# Side-chain chemistry of a minibinder against an Acrocarpospora mRNA interferase

Target sequence, from an Acrocarpospora mRNA interferase: MKVQQGEIWFTNLGDPIGTEQGSERPTVIISSDDFNRISRDLVIVVPLTTRDRGWESHIPVSLDQTRLRKPSWAMVQQVRSVSIERFRFPMGRVSNEMVDQIVSMLGRLL

Starting sequence of the 73-residue minibinder: SSKAFFLFYRIFLFLIRQFLSNEDKLPKDISKEIKKFFEDFEKAEKKGEEDLAKVIIAFFKFTDKNWDKLKIQ

Computed backbone of the complex, before any changes:
Amino acid sequence: MKVQQGEIWFTNLGDPIGTEQGSERPTVIISSDDFNRISRDLVIVVPLTTRDRGWESHIPVSLDQTRLRKPSWAMVQQVRSVSIERFRFPMGRVSNEMVDQIVSMLGRLL
Amino acid sequence: SSKAFFLFYRIFLFLIRQFLSNEDKLPKDISKEIKKFFEDFEKAEKKGEEDLAKVIIAFFKFTDKNWDKLKIQ
């Protein structure tokens, strides 16, 4: 399975058995294609939420080109690595500008 | 590209420093592994980018598998 930076995937973020309800949510791939190639099956993602908590590290995501059905925010503070085996189904992608905004926010937190 | 690698280096540092600063809240076996990753990182930093990438990728594989035990919040 081949994935690209900016893609949104519905992702199991919980136990690999997948018995935890509410642990599955959309994530945006922010890792570069170079990293994805070197690691083979790992990507770096930022999870999305539909709960607006007003935090600076939560970036609103445009619904254009996505299968997101509700207003969503990228929780940049929750950046993590995941195996692509955790991906369930694709949900479109964010723009390159949106990836840049997420990476810029990461730069402010790091 | 070097920009892409630099982002992963920074994410690695962000996570590992957060885990080390909260090591008393981690299981002892997990905290031992985190300390070993940091030692391996320091050695790899002196050897070059390819060795460093191997340590960072191994760390990310470890955190993927053990995230439930690493989550502080």

The site combined a hydrophobic surface, including the target's Phe35, Leu42, Ile44, Val79 and Leu110, with a polar rim that included Asp41, Arg80, Ser83 and Arg86. The binder faced it with helices 1 and 3. All structures and outcomes described here were computed, and none was measured in an experiment.

Each mutant was compared with the best design so far, called the parent. Mutations always refer to the binder.

## Helix 3 and neighbouring helix 2

Once K61Y was introduced into helix 3, the binder was predicted to hold the target about as tightly as before. Lys61 had simply rested against the target's Leu42. Tyrosine kept that packing and added hydrogen bonds to Asp41 and the backbone of Ser39. Elsewhere, the binder's Arg10 and Ile11 gained packing while its Phe8 and Ile57 lost some, so gains and losses may have cancelled. The parent was retained.

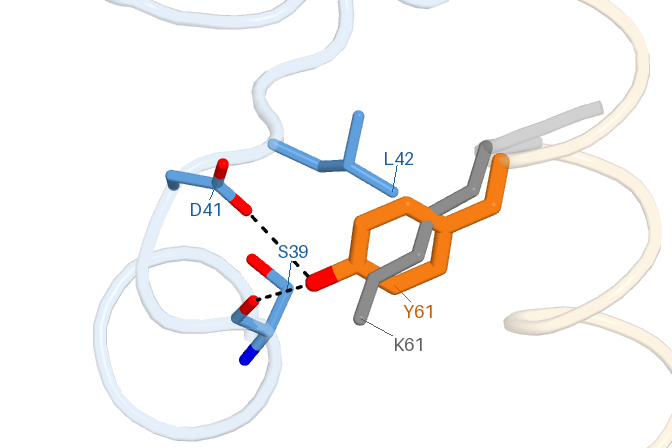
The K61Y mutation beside target Ser39, Asp41 and Leu42, with the old side chain gray, the new one orange and the target's residues blue. In every panel, a dashed line is a polar contact in that particular model; the text goes by what most predictions agree on, which may be fewer bonds.

For the D68P mutant, the predicted affinity held steady. Asp68, at the end of helix 3, had no lasting contact with the target, whereas proline touched the target's Asp15. Proline disrupts the middle of a helix because it lacks a backbone NH, but it was probably easier to accommodate at the end. The mutation was not kept.

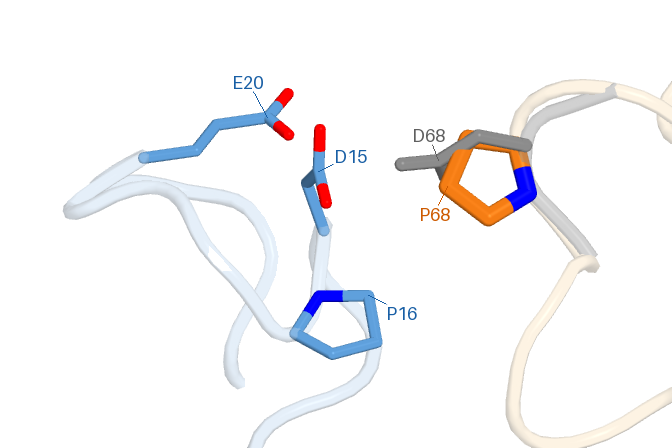
The D68P mutation with target Asp15, Pro16 and Glu20.

Modelled binding of the F60I mutant was impaired. Phe60 had packed against the target's Phe35, Ile44 and Ser81, and its backbone had formed a hydrogen bond with Ser81. With isoleucine, the binder could not be placed reliably on the target, so the new contacts were unknown. A shorter, β-branched side chain presumably could not fill the space of the flat ring, despite being hydrophobic too. Phe60 stayed.

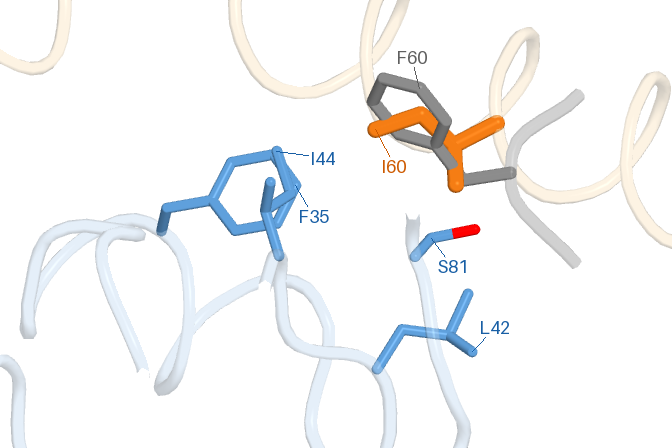
The F60I mutation with target Phe35, Leu42, Ile44 and Ser81.

The interaction made by the D64W mutant was computed to lose strength against the parent. Asp64, one turn further along helix 3, had formed salt bridges with the target's Arg80 and Arg86, packed against Val82 and Ser83, and hydrogen-bonded to the Ser83 backbone. Its own backbone also bonded to Arg86. Tryptophan left the bound arrangement uncertain. Its large indole ring may have fitted poorly among these polar groups, and the mutant was discarded.

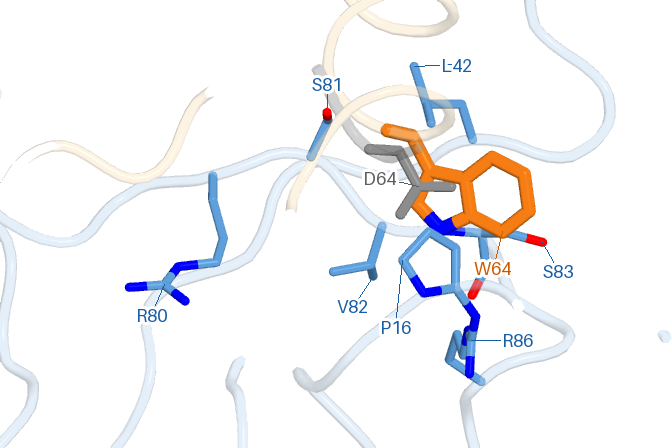
The D64W mutation with target Pro16, Leu42, Arg80, Ser81, Val82, Ser83 and Arg86.

E33K was expected to leave the stability of the complex essentially unchanged. Position 33 lay in helix 2, where neither glutamate nor lysine made lasting contact with the target. The reversed charge apparently had no partner across the interface to attract or repel, and the parent remained in place.

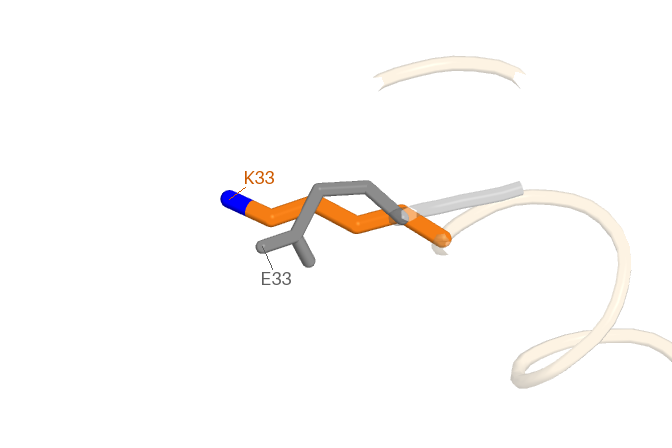
The E33K mutation, with no target residue near enough to be drawn.

With D64N in place, the binder was predicted to bind much as before. Asparagine gave up the salt bridges to the target's Arg80 and Arg86, but its amide formed a hydrogen bond with Arg86. The other hydrogen bonds and packing survived, and it also touched Leu42. A negative charge therefore seemed dispensable here, which made loss of charge alone an unlikely explanation for the tryptophan result. Asp64 was retained.

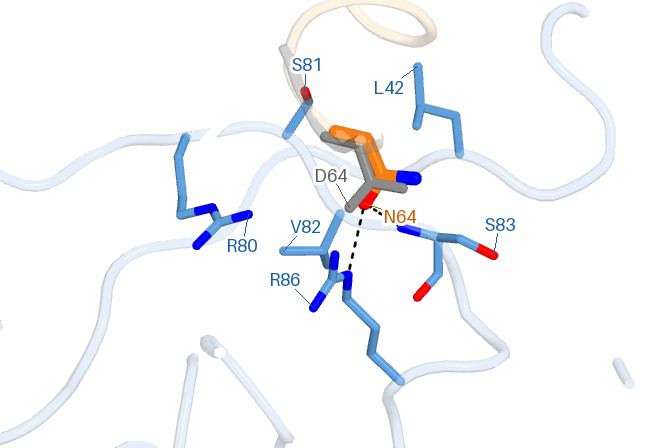
The D64N mutation with target Leu42, Arg80, Ser81, Val82, Ser83 and Arg86.

For the K61S mutant, the computed affinity stayed level. The short serine only grazed the target's Leu42, on which lysine had packed. The binder's Asp64 picked up contact with Leu42 and its Arg10 with Gly107, while its Ile57 lost contact with Ser39. Lysine had apparently contributed little that small adjustments could not replace. Serine was not adopted.

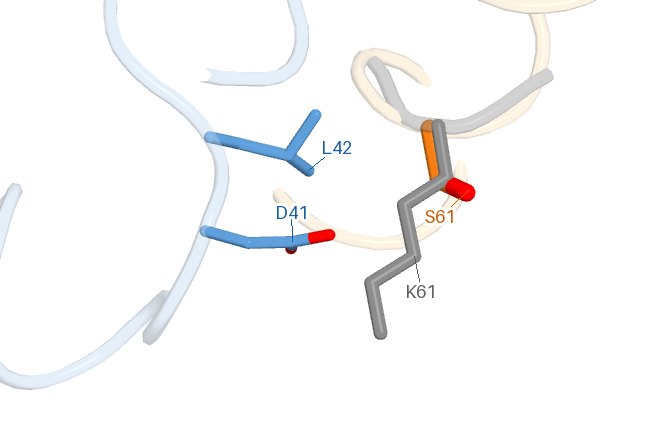
The K61S mutation with target Asp41 and Leu42.

## The hydrophobic surface and the polar rim

In terms of predicted binding, the F14W mutant was about equal to the parent. Phe14, in helix 1, had packed against the target's Leu110, and the larger tryptophan reached Val79 as well. There seemed to be room for a bigger ring, but the extra contact brought no clear benefit, so phenylalanine stayed.

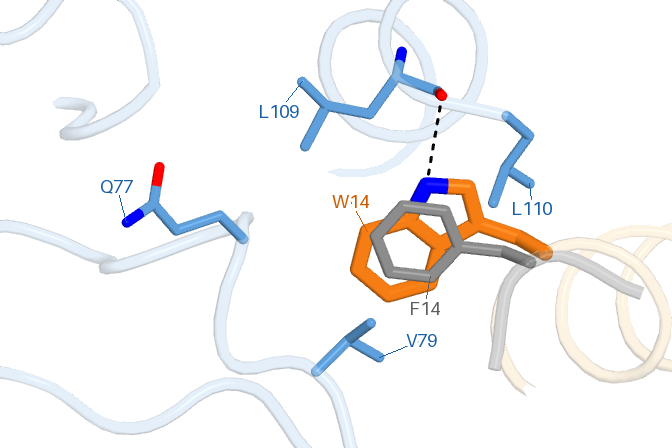
The F14W mutation with target Gln77, Val79, Leu109 and Leu110.

The interaction made by the K61R mutant gained predicted strength over the parent. Arginine preserved lysine's packing against the target's Leu42, and added a salt bridge with Asp41 and a hydrogen bond to the Ser39 backbone. Its long side chain ends in a flat, charged guanidinium group that can donate hydrogen bonds in several directions.

Tyrosine had reached the same partners without a positive charge, and lysine had carried the charge without engaging them. The advantage therefore probably came from having both the charge and a suitable geometry. K61R was carried forward, and this mutant became the parent.

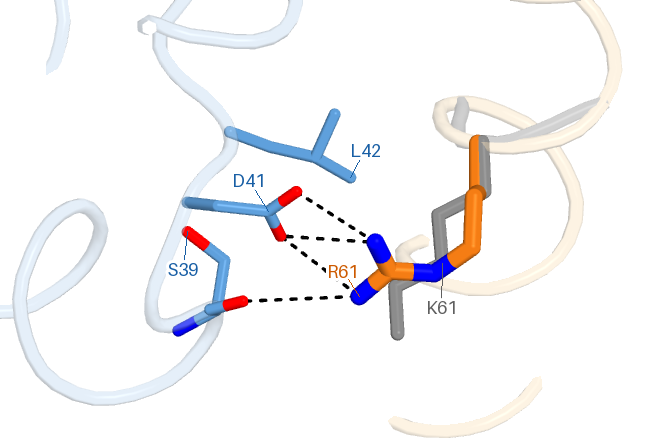
The K61R mutation with target Ser39, Asp41 and Leu42.

D64Y was expected to leave the complex about as stable as the new parent's. In that parent, Asp64 formed a salt bridge with the target's Arg86 but no longer with Arg80. Tyrosine lost that bridge and the hydrogen bond to the Ser83 backbone, but hydrogen-bonded to Arg86 and extended its packing to Leu42, Ser81 and Arg86. Elsewhere, the binder's Phe14 traded Leu110 for Gln77, and its Ile57 lost Ser39.

The broader packing may have offset the lost polar contacts. An aromatic ring was thus tolerated at position 64, suggesting that tryptophan's difficulty lay in its particular size or shape. Tyrosine was not kept.

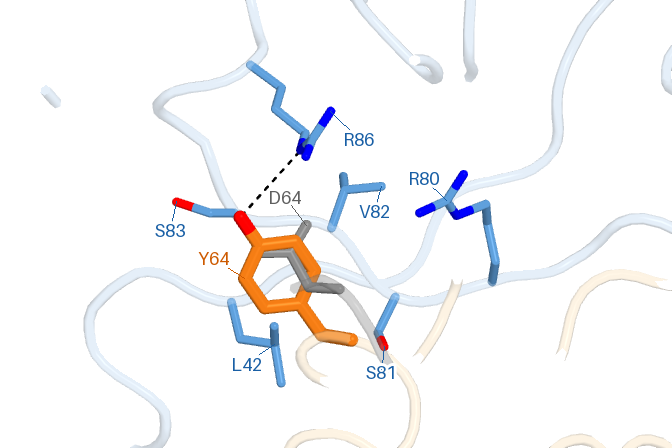
The D64Y mutation with target Leu42, Arg80, Ser81, Val82, Ser83 and Arg86.

Once R61V was introduced, the binder was predicted to hold the target more loosely. Valine could form neither arginine's salt bridge with the target's Asp41 nor its hydrogen bond to the Ser39 backbone, and it only brushed Leu42. The binder's Phe60 gained contact with Leu42, while its Asp64 lost packing against Ser83. The result supported the inference that arginine's polar contacts mattered, and Arg61 stayed.

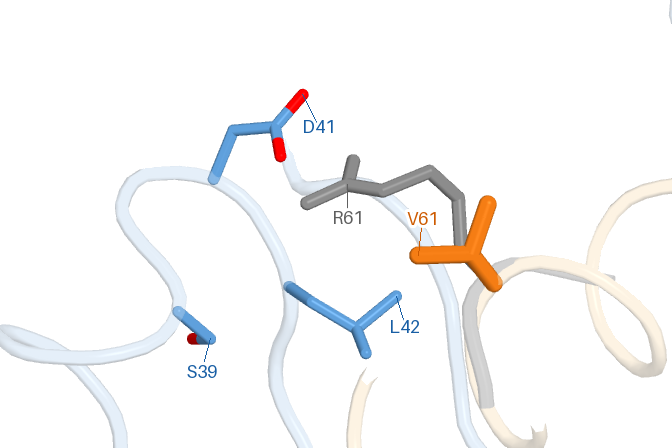
The R61V mutation with target Ser39, Asp41 and Leu42.

For the K71R mutant, the modelled affinity hardly moved. Lys71, in the binder's C-terminal loop, had no lasting target contact, and arginine made only a glancing one with the target's Glu20. Unlike the same substitution at position 61, this one established no salt bridge, perhaps because the loop did not hold it in position. The parent was retained.

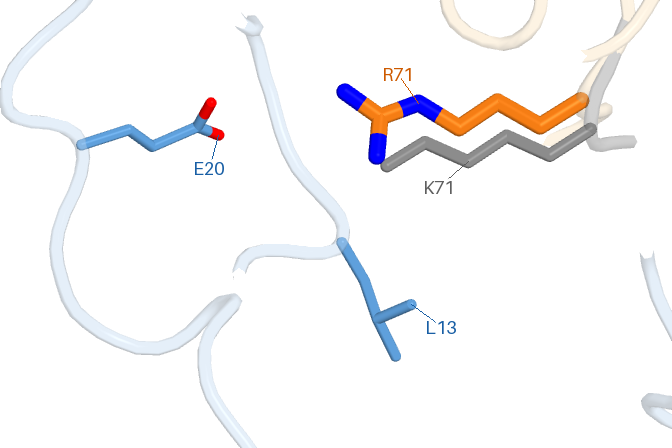
The K71R mutation with target Leu13 and Glu20.

Predicted binding of the D64E mutant was essentially unchanged. Glutamate, one methylene longer than aspartate, kept the salt bridge with the target's Arg86 and the hydrogen bond to the Ser83 backbone. It added packing against Leu42 and Ser81, but the bond from its own backbone to Arg86 was lost. Like asparagine and tyrosine, it appeared to be another way of engaging Arg86, and it was not adopted.

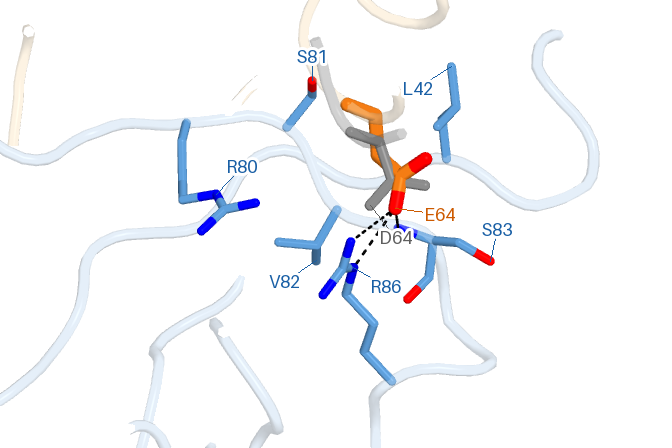
The D64E mutation with target Leu42, Arg80, Ser81, Val82, Ser83 and Arg86.

## The inner face of helix 1

The interaction made by the I11V mutant was computed to be stronger than the parent's. Ile11 had packed against the target's Ile44, Val79 and Leu106. Valine, shorter by one carbon, kept Ile44 and Val79 but no longer reached Leu106. Along helix 1, the binder's Leu7 gained contact with Ile30 and its Phe14 with Gln77, while in helix 3 Phe60 and Thr63 lost their hydrogen bonds to Ser81.

These mixed changes did not fully explain the outcome. One possibility was that the smaller side chain let helix 1 settle more comfortably on the hydrophobic surface. I11V joined K61R in the parent.

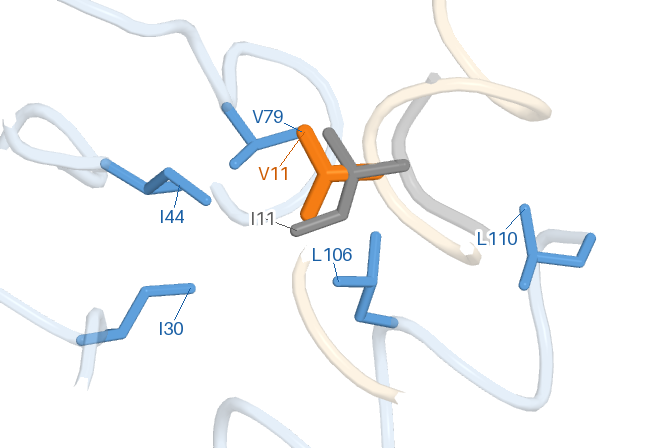
The I11V mutation with target Ile30, Ile44, Val79, Leu106 and Leu110.

F8A was expected to strengthen the complex by a large margin. In the parent, Phe8 packed only against the target's Phe35, and alanine kept that contact with just a methyl group. The gains appeared a turn earlier in the binder's helix: the Ala4 backbone formed a hydrogen bond with the target's Ser32, and Phe5 packed against Phe35 and Ile38.

The ring at position 8 had probably acted as a wedge, holding the start of helix 1 away from the target. On that reading, removing it let the neighbouring residues reach the surface. F8A was carried into the parent.

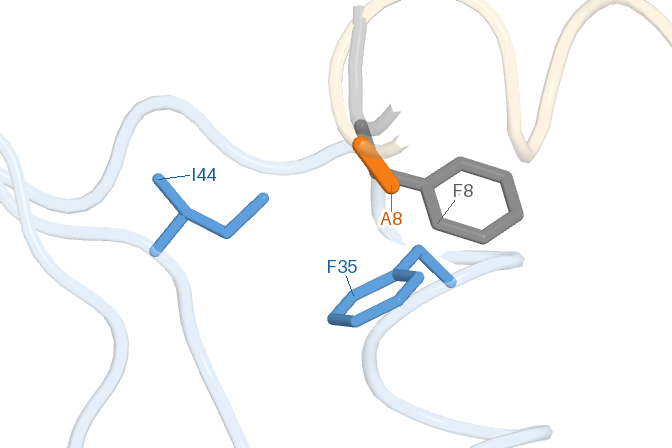
The F8A mutation with target Phe35 and Ile44.

## The C-terminal loop and helix 3

With I72V in place, the binder was predicted to bind about as tightly as the parent. Neither isoleucine nor valine at this loop position made lasting contact with the target. The binder's Phe14 gained packing against the target's Leu106, with no evident benefit. The shortening that had helped at position 11 probably had no fit to adjust here, and Ile72 stayed.

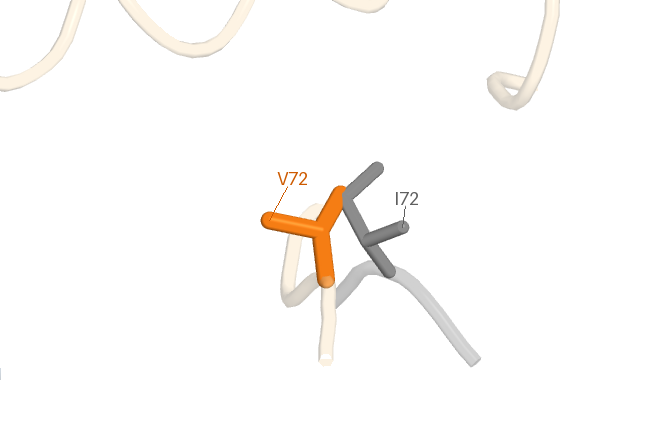
The I72V mutation, with no target residue within drawing range.

For the D51E mutant, the predicted affinity held steady. Position 51, in helix 3, made no lasting target contact with either acidic residue. The binder's Arg61 no longer lay close to the like-charged Arg40 of the target, but any relief from repulsion was apparently too small to matter. The mutation was not kept.

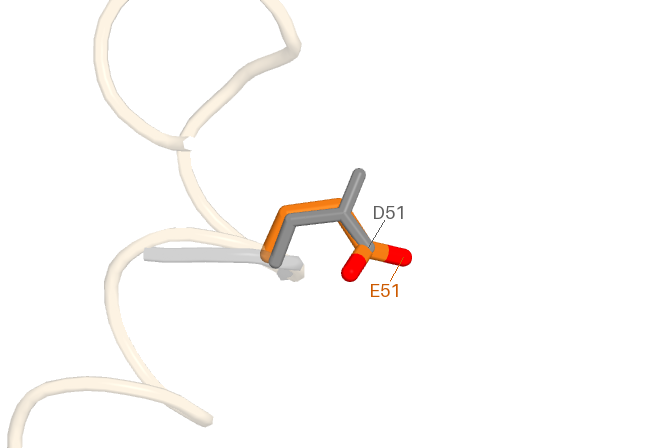
The D51E mutation, with no target residue close enough to appear.

## The complex as a whole

The best design carried F8A, I11V and K61R, and was predicted to bind far better than the starting design, with a confidently modelled interface.

Final binder sequence: SSKAFFLAYRVFLFLIRQFLSNEDKLPKDISKEIKKFFEDFEKAEKKGEEDLAKVIIAFFRFTDKNWDKLKIQ

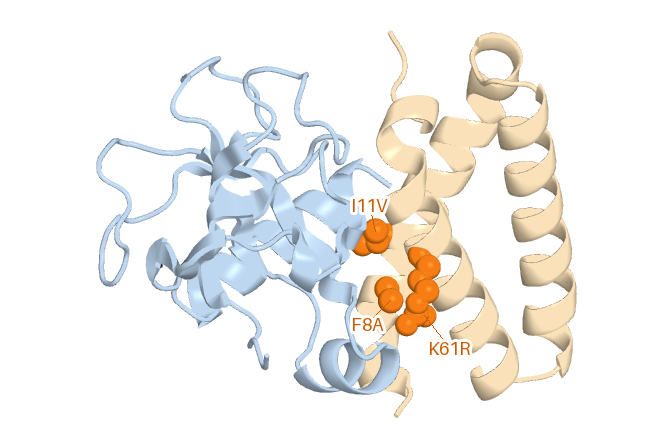
The whole final complex, with the target pale blue, the binder pale orange and the side chains that differ from the start shown as orange spheres.

On helix 1, the predictions favored small side chains facing the target's hydrophobic surface: alanine at position 8 against Phe35, and valine at position 11 against Ile44 and Val79. The bulkier originals were best avoided. Around them, the binder's Ala4 bonded to Ser32, Phe5 covered Phe35 and Ile38, and Leu7 met Ile30 and Val103. Position 14, near the target's Val79 and Leu110, accepted either phenylalanine or tryptophan.

On helix 3, the predictions favored phenylalanine at position 60, against the target's Phe35, Ile44 and Ser81, and arginine at position 61, reaching over Leu42 to Asp41 and the Ser39 backbone. Position 64 accepted aspartate, glutamate, asparagine or tyrosine, each able to make a polar contact with the target's Arg86. The substitutions to avoid were isoleucine at 60, valine in place of arginine at 61, and tryptophan at 64, while those tried at binder positions 33, 51, 68, 71 and 72 made little predicted difference.